Side-chain replacements in a nanobody designed against a HalOD1 domain protein

The target is a HalOD1 output domain-containing protein from an unclassified Haladaptatus, and the sequence used may be one domain of it.

Target sequence: MHNSPPGQKGTPTRITPEEASSVVSAVVAAVTKDNGTKPETTLYEAIDPDALEDLYEHGRQKVTFEYADHKVTIHPDKTVVASKLST

The binder is a nanobody (VHH) of 122 residues.

Starting nanobody sequence: QVQLQESGGGLVQAGGSLRLSCAASGTLPNILFMGWYRQAPGKERELVAGIISRRALAYADSVKGRFTISRDNAKNTVYLQMNSLKPEDTAVYYCAVLRRLSPYSRELKRYWGQGTQVTVSS

Backbone model:
């Protein structure tokens, strides 16, 4: 028997660079969309937003970190992927 | 204000490994980033790897899977383990620190080490 969850269940939320005005805003948008609601934890508690913006202004890299019970990955093209951490 | 002491560069054959270390001292509060950049002859300086806000990891695509960055928080030291080295990794490697000038300022200051040469022979 196939377990056929909905197409988005277990699927990470993706925000492309065209969908957001900045890397920081893309991170917040990705987590909010994946979570279903805006998280109570602010981003600066997980990562300094000015440092993150500075890094992407001067380079192309992959960044990974945890924020609001999500694993967040920022790709070199500034695409952001967020998925819930497993218990 | 921030003093950076780098070590671990040198000459290695392709496929080999090196470990760089960088110890930060001086004015240490408000460090937002510690990591490594590199500059090869005729190229611009580029990010290699770093740690943002003590736990977010950054890597250039060209080194992903081969290089690992880590930090000893007690020593304010960052390490770059470089495995499966290629001639294209030949460059001067610079430790870098980004610091916020005060908790109430958005002004950032970047500090550089003197650089350490890494040479990968074929």
């Amino acid at each position: 028997m196939h377990n056929s969850p909905p197409g988005q269940k277990g699927t990470p939320t993706r925000i492309t660079p065209e969908e957001a005005s900045s890397v920081v805003s893309a991170v917040v948008a990705a987590v909010t969309k994946d979570n279903g609601t805006k998280p109570e934890t602010t981003l600066y508690e997980a990562i300094d937003p000015d440092a993150l913006e500075d890094l992407y202004e001067h380079g192309r890299q992959k960044v990974t970190f945890e924020y609001a019970d999500h694993k967040v990955t920022i790709h070199p093209d500034k695409t952001v992927v967020a998925s819930k951490l497993s218990t | 204000q921030v003093q950076l002491q780098e070590s671990g560069g040198g000459l290695v054959q392709a496929g080999g490994s090196l470990r760089l270390s960088c110890a930060a001292s001086g004015t240490l509060p408000n460090i937002l980033f510690m990591g490594w950049y590199r500059q090869a002859p005729g190229k611009e300086r580029e990010l290699v790897a770093g740690i943002i806000s003590r736990r977010a990891l950054a890597y250039a695509d060209s080194v992903k899977g081969r290089f690992t960055i880590s930090r000893d928080n007690a020593k304010n030291t960052v390490y770059l383990q470089m495995n499966s080295l290629k001639p294209e990794d030949t460059a001067v490697y610079y430790c870098a620190v980004l610091r916020r000038l005060s908790p109430y300022s958005r002004e950032l200051k970047r500090y550089w080490g003197q650089g350490t040469q890494v040479t990968v022979s074929s």

The site on the target comprises helical residues E45, A46, D50, A51, L52, D54 and L55, strand residues K62 to F65, and loop residues I47, D48, R60, Q61 and P76. Numbering runs sequentially along each chain, without an antibody numbering scheme. All structures and outcomes here come from computational prediction of the interface, not from measurement. Each mutant is made from the best nanobody so far, called the parent sequence, and compared with it.

Mutant 1. Replacing L with P at position 108 in CDR3 lowers computed binding. L108 lies against target D50 and D54, whereas proline makes no lasting contact. Binder L32 also leaves target A51, and binder L57 and Y59 lose their backbone hydrogen bonds to target T64 and K62. Proline may disturb the placement of the whole nanobody, and L108 stays.

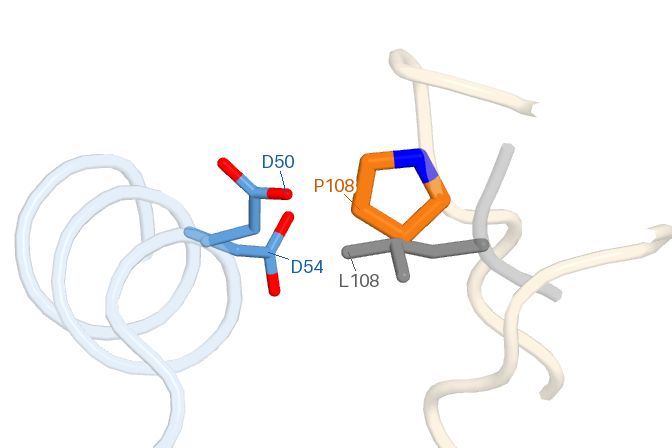
L to P at position 108 near target D50 and D54, with the old side chain gray, the new one orange and target residues blue, as in all close-ups. Throughout, dashed lines are the polar contacts of just the one model drawn; the discussion ignores those that don't recur across predictions.

Mutant 2. With Y to Q at position 59 in CDR2, the design ranks about the same. Both residues form a backbone-to-backbone hydrogen bond with target K62. Such a bond needs no particular side chain, which probably explains the tolerance. The parent sequence is retained.

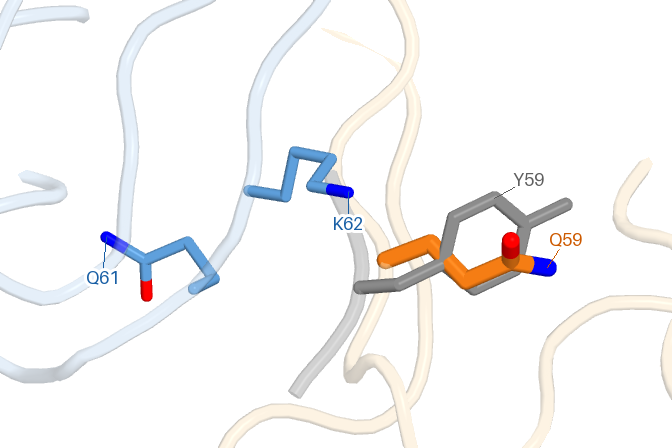
Y to Q at position 59, with target Q61 and K62.

Mutant 3. L to N at position 32 in CDR1 leaves predicted binding essentially unchanged. Leucine touches target D48 and A51, while asparagine gives up A51 and adds a hydrogen bond to D48. In CDR3, R106 gains packing against target D50, but L98 and L108 lose theirs against D54. Gains and losses appear to cancel, and the replacement is not kept.

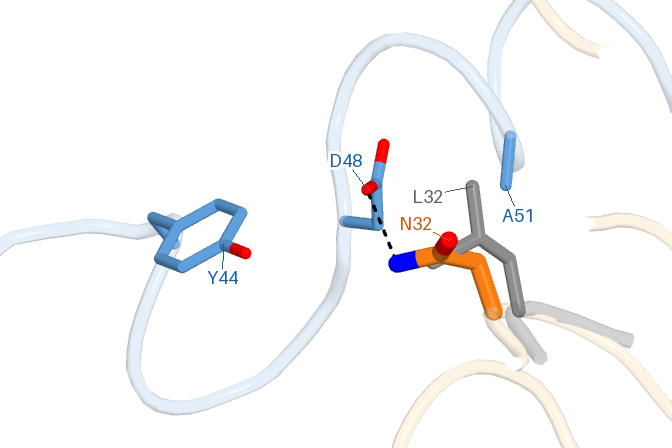
L to N at position 32, with target Y44, D48 and A51.

Mutant 4. The replacement of R with M at position 110 in CDR3 underperforms in silico. Arginine forms a salt bridge with target D54; uncharged methionine cannot, and finds no stable contact. Binder framework residue L47 also separates from target L55. The charge pair seems to matter, and R110 remains.

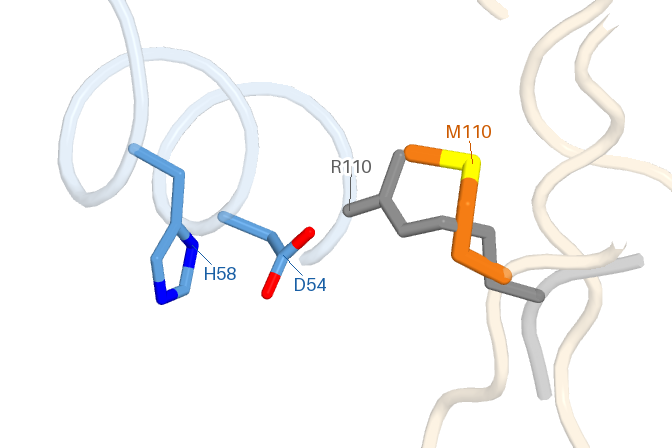
R to M at position 110, with target D54 and H58.

Mutant 5. S to T at position 53 in CDR2, together with R to V at position 100 in CDR3, ranks level with the parent sequence. Threonine keeps serine's hydrogen bond to the target D48 backbone, and its packing shifts from target I47 to D48. Valine loses arginine's salt bridges to target D48 and D50, but binder R106 now pairs with D48 and presses against D50, which may compensate. The individual effects cannot be separated, and neither replacement is adopted.

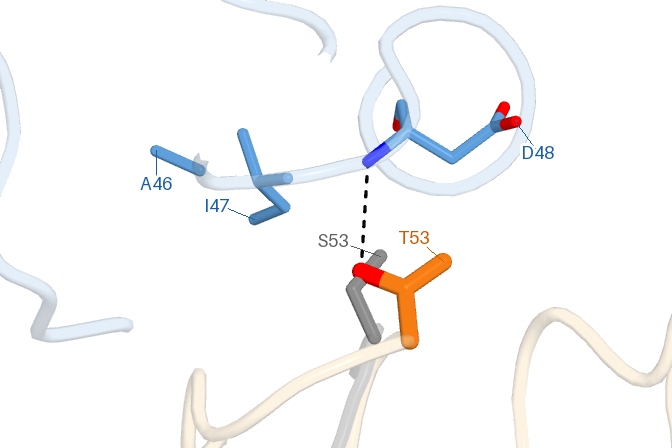
S to T at position 53, with target A46, I47 and D48.

Mutant 6. After I to G at position 52 in CDR2, the nanobody is predicted to bind worse. Isoleucine covers a hydrophobic patch formed by target I47, L55 and V63, which glycine, lacking a side chain, presumably leaves unfilled. Binder S53 also loses its hydrogen bond to target D48, and binder L47 its contact with target L55. New packing of binder R54 against target E45 does not make up for this, so I52 stays.

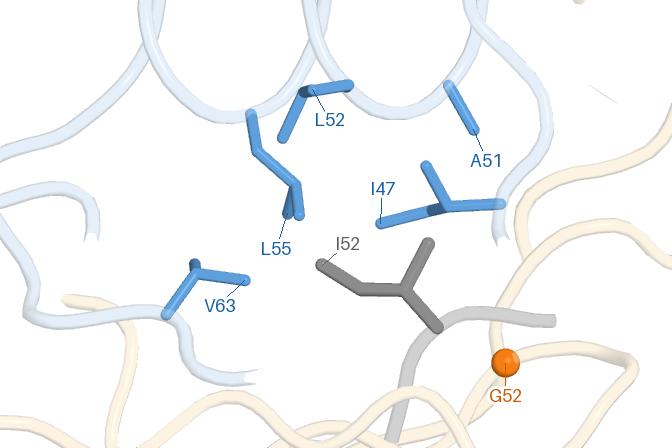
I to G at position 52, with target I47, A51, L52, L55 and V63.

Mutant 7. L to P at position 101 in CDR3 outperforms the parent sequence in silico. Neither residue consistently touches the target, so contacts do not explain the gain. Proline restricts the backbone and might steady the loop beside binder R100. This mutant becomes the parent sequence.

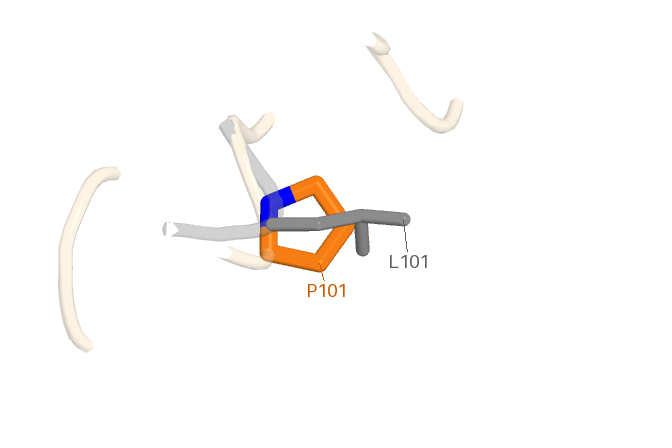
L to P at position 101, with no target residue near enough to be drawn.

Mutant 8. Computed binding goes up with R to S at position 55 in CDR2. In the parent sequence, arginine donates a hydrogen bond to the backbone of target E45, while serine makes no persistent contact. Losing a bond does not account for an improvement, although holding a long, flexible side chain in place may cost more than that bond returns. S55 is carried forward with P101.

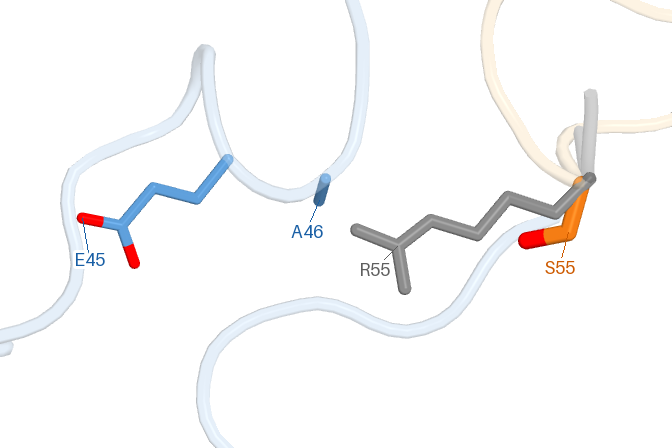
R to S at position 55, with target E45 and A46.

Mutant 9. Combining F to W at position 33 in CDR1 with Y to E at position 59 makes the design far less likely to bind, by the model. Tryptophan rests on target L55 as phenylalanine does, and glutamate preserves the backbone bond to target K62, so the contacts offer no explanation. The larger ring or the added negative charge near an acidic site could be responsible, but neither is tested alone. Both are discarded.

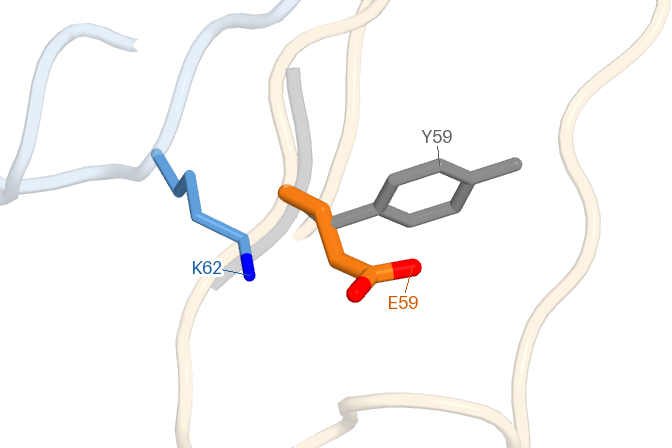
Y to E at position 59, with target K62.

Mutant 10. S to G at position 53 ranks worse. Serine packs against target I47 and hydrogen-bonds to the D48 backbone, and glycine does neither. Since threonine keeps that bond in mutant 5, a small hydroxyl-bearing side chain appears to suit this spot. S53 is retained.

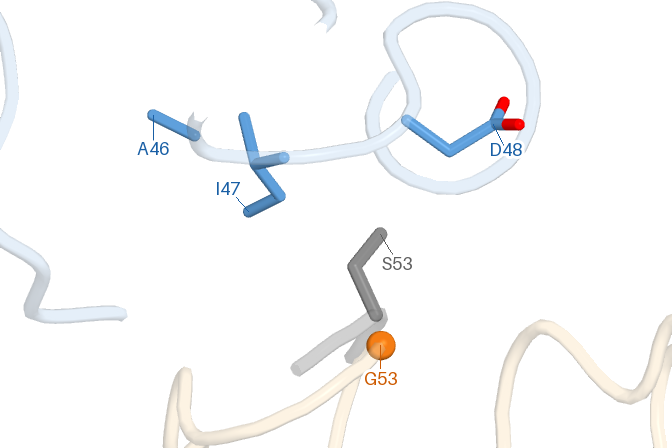
S to G at position 53, with target A46, I47 and D48.

Mutant 11. R to K at position 100 has no appreciable effect on computed binding. Lysine maintains the salt bridges to target D48 and D50, and both it and binder R106 gain packing against D50. Either positive side chain seems to serve, and the parent sequence is unchanged.

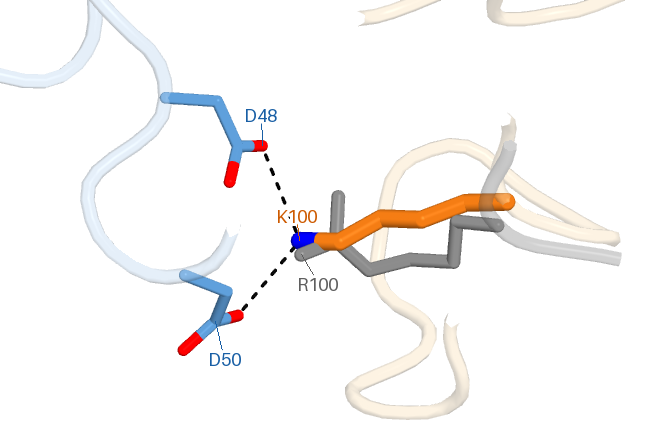
R to K at position 100, with target D48 and D50.

Mutant 12. With L to Y at position 32, predicted binding drops sharply. Tyrosine still touches target D48 but not A51, while binder R110 gains a hydrogen bond and packing with target H58. Asparagine also loses A51 without penalty, so the bulk of the ring is a likelier cause. The replacement is rejected.

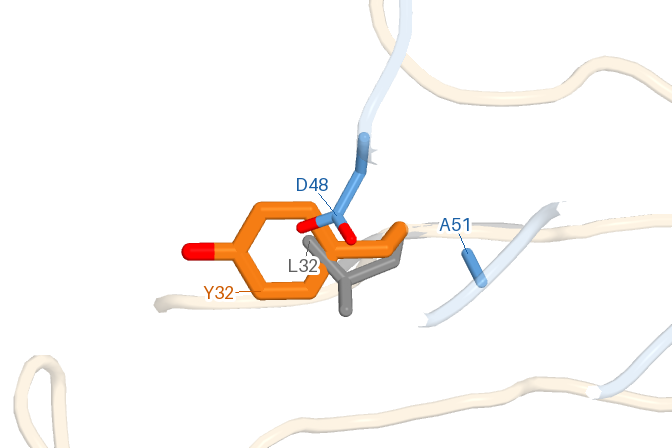
L to Y at position 32, with target D48 and A51.

Mutant 13. L to A at position 108 ranks far worse. Alanine only grazes target D54 and no longer reaches D50. Binder R106 loses its salt bridge to D50, and in CDR2, A56 leaves target F65 and L57 loses its backbone bond to T64. As with proline, the losses extend to the target strand, suggesting that leucine helps seat the entire interface. L108 is kept.

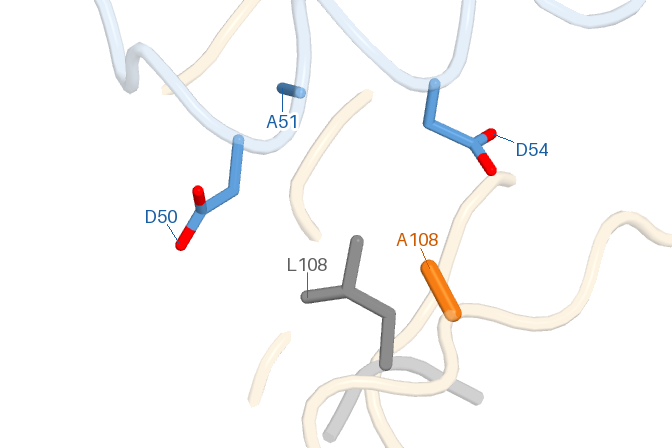
L to A at position 108, with target D50, A51 and D54.

Mutant 14. L to W at position 98 in CDR3 performs much like the parent sequence in silico. Leucine contacts target A51 and D54, whereas tryptophan contacts A51 and L55. Meanwhile, binder L32 loses target A51 and binder F33 loses target L55. The large ring seems merely to take over its neighbours' packing, and it is not adopted.

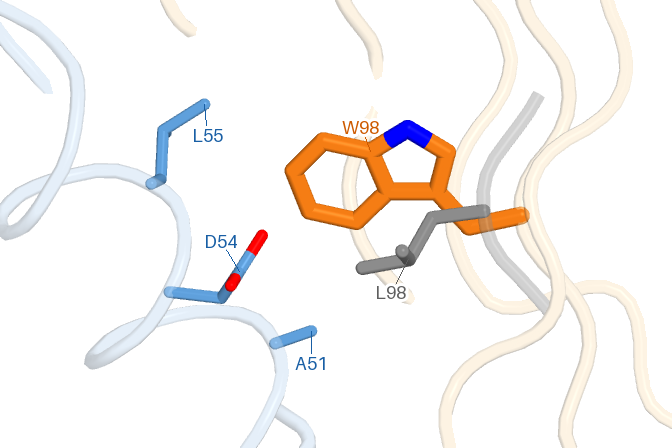
L to W at position 98, with target A51, D54 and L55.

Mutant 15. L to A at position 32, paired with R to K at position 100, is predicted to bind better. Alanine keeps contact with target D48 and releases A51. Lysine retains the salt bridges to D48 and D50 and now packs against both. Because lysine alone is neutral on the same parent sequence, the gain probably comes from alanine or from the pairing, perhaps because a smaller neighbour lets lysine settle against D48. Both replacements are carried forward.

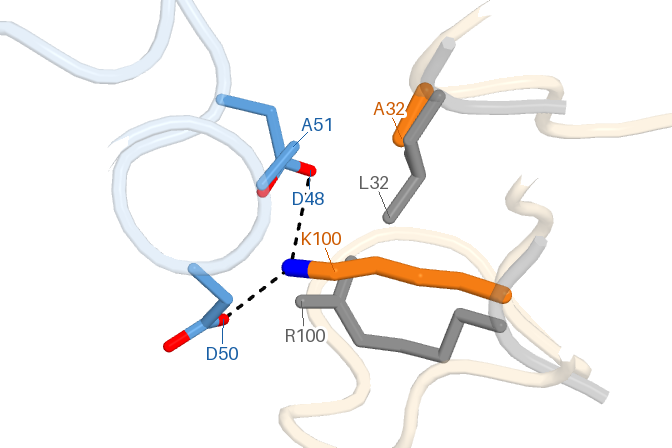
R to K at position 100 and L to A at position 32, with target D48, D50 and A51.

Mutant 16. A to G at position 58 in CDR2 lowers computed binding. Alanine lightly touches target L55, Q61, K62 and V63, while glycine brushes only K62 and V63. Removing the methyl group may leave a gap or loosen the backbone between binder L57 and Y59, which bond to the target strand. A58 stays.

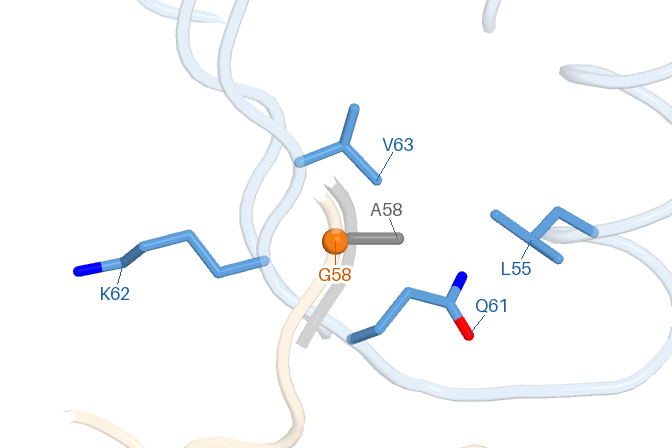
A to G at position 58, with target L55, Q61, K62 and V63.

The best design overall is mutant 15, which carries A32, S55, K100 and P101. It ranks far better than the starting nanobody, and its interface is predicted with confidence.

Final nanobody sequence: QVQLQESGGGLVQAGGSLRLSCAASGTLPNIAFMGWYRQAPGKERELVAGIISRSALAYADSVKGRFTISRDNAKNTVYLQMNSLKPEDTAVYYCAVLRKPSPYSRELKRYWGQGTQVTVSS

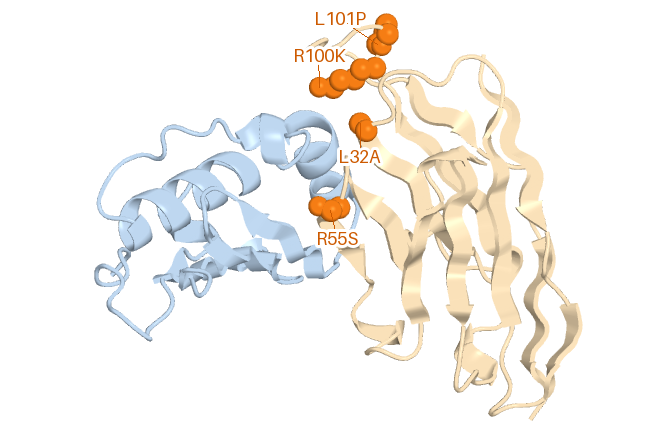
The final complex, with the target pale blue, the binder pale orange and side chains that differ from the start as orange spheres.

Against this target, the predictions favor a binder that covers the hydrophobic patch, pairs with the strand and meets the acidic residues with positive charge. Binder I52 supplies hydrophobic bulk against target I47, L55 and V63, supported by binder F33, L47 and A56. Binder L57 and Y59 bond to the strand through their backbones, with alanine preferred to glycine between them. Position 53 suits a small hydroxyl side chain directed at the target D48 backbone.

In CDR3, the predictions favor leucine at 108 against target D50 and D54, and arginine at 110 opposite D54. Binder K100 and R106 meet D48 and D50, although position 100 appears more forgiving. Alanine at 32 alongside K100, serine at 55 and proline at 101 also rank well. The replacements to avoid are glycine at 52, 53 or 58, proline or alanine at 108, loss of the charge at 110, a bulky ring at 32, and the combination of W33 with E59.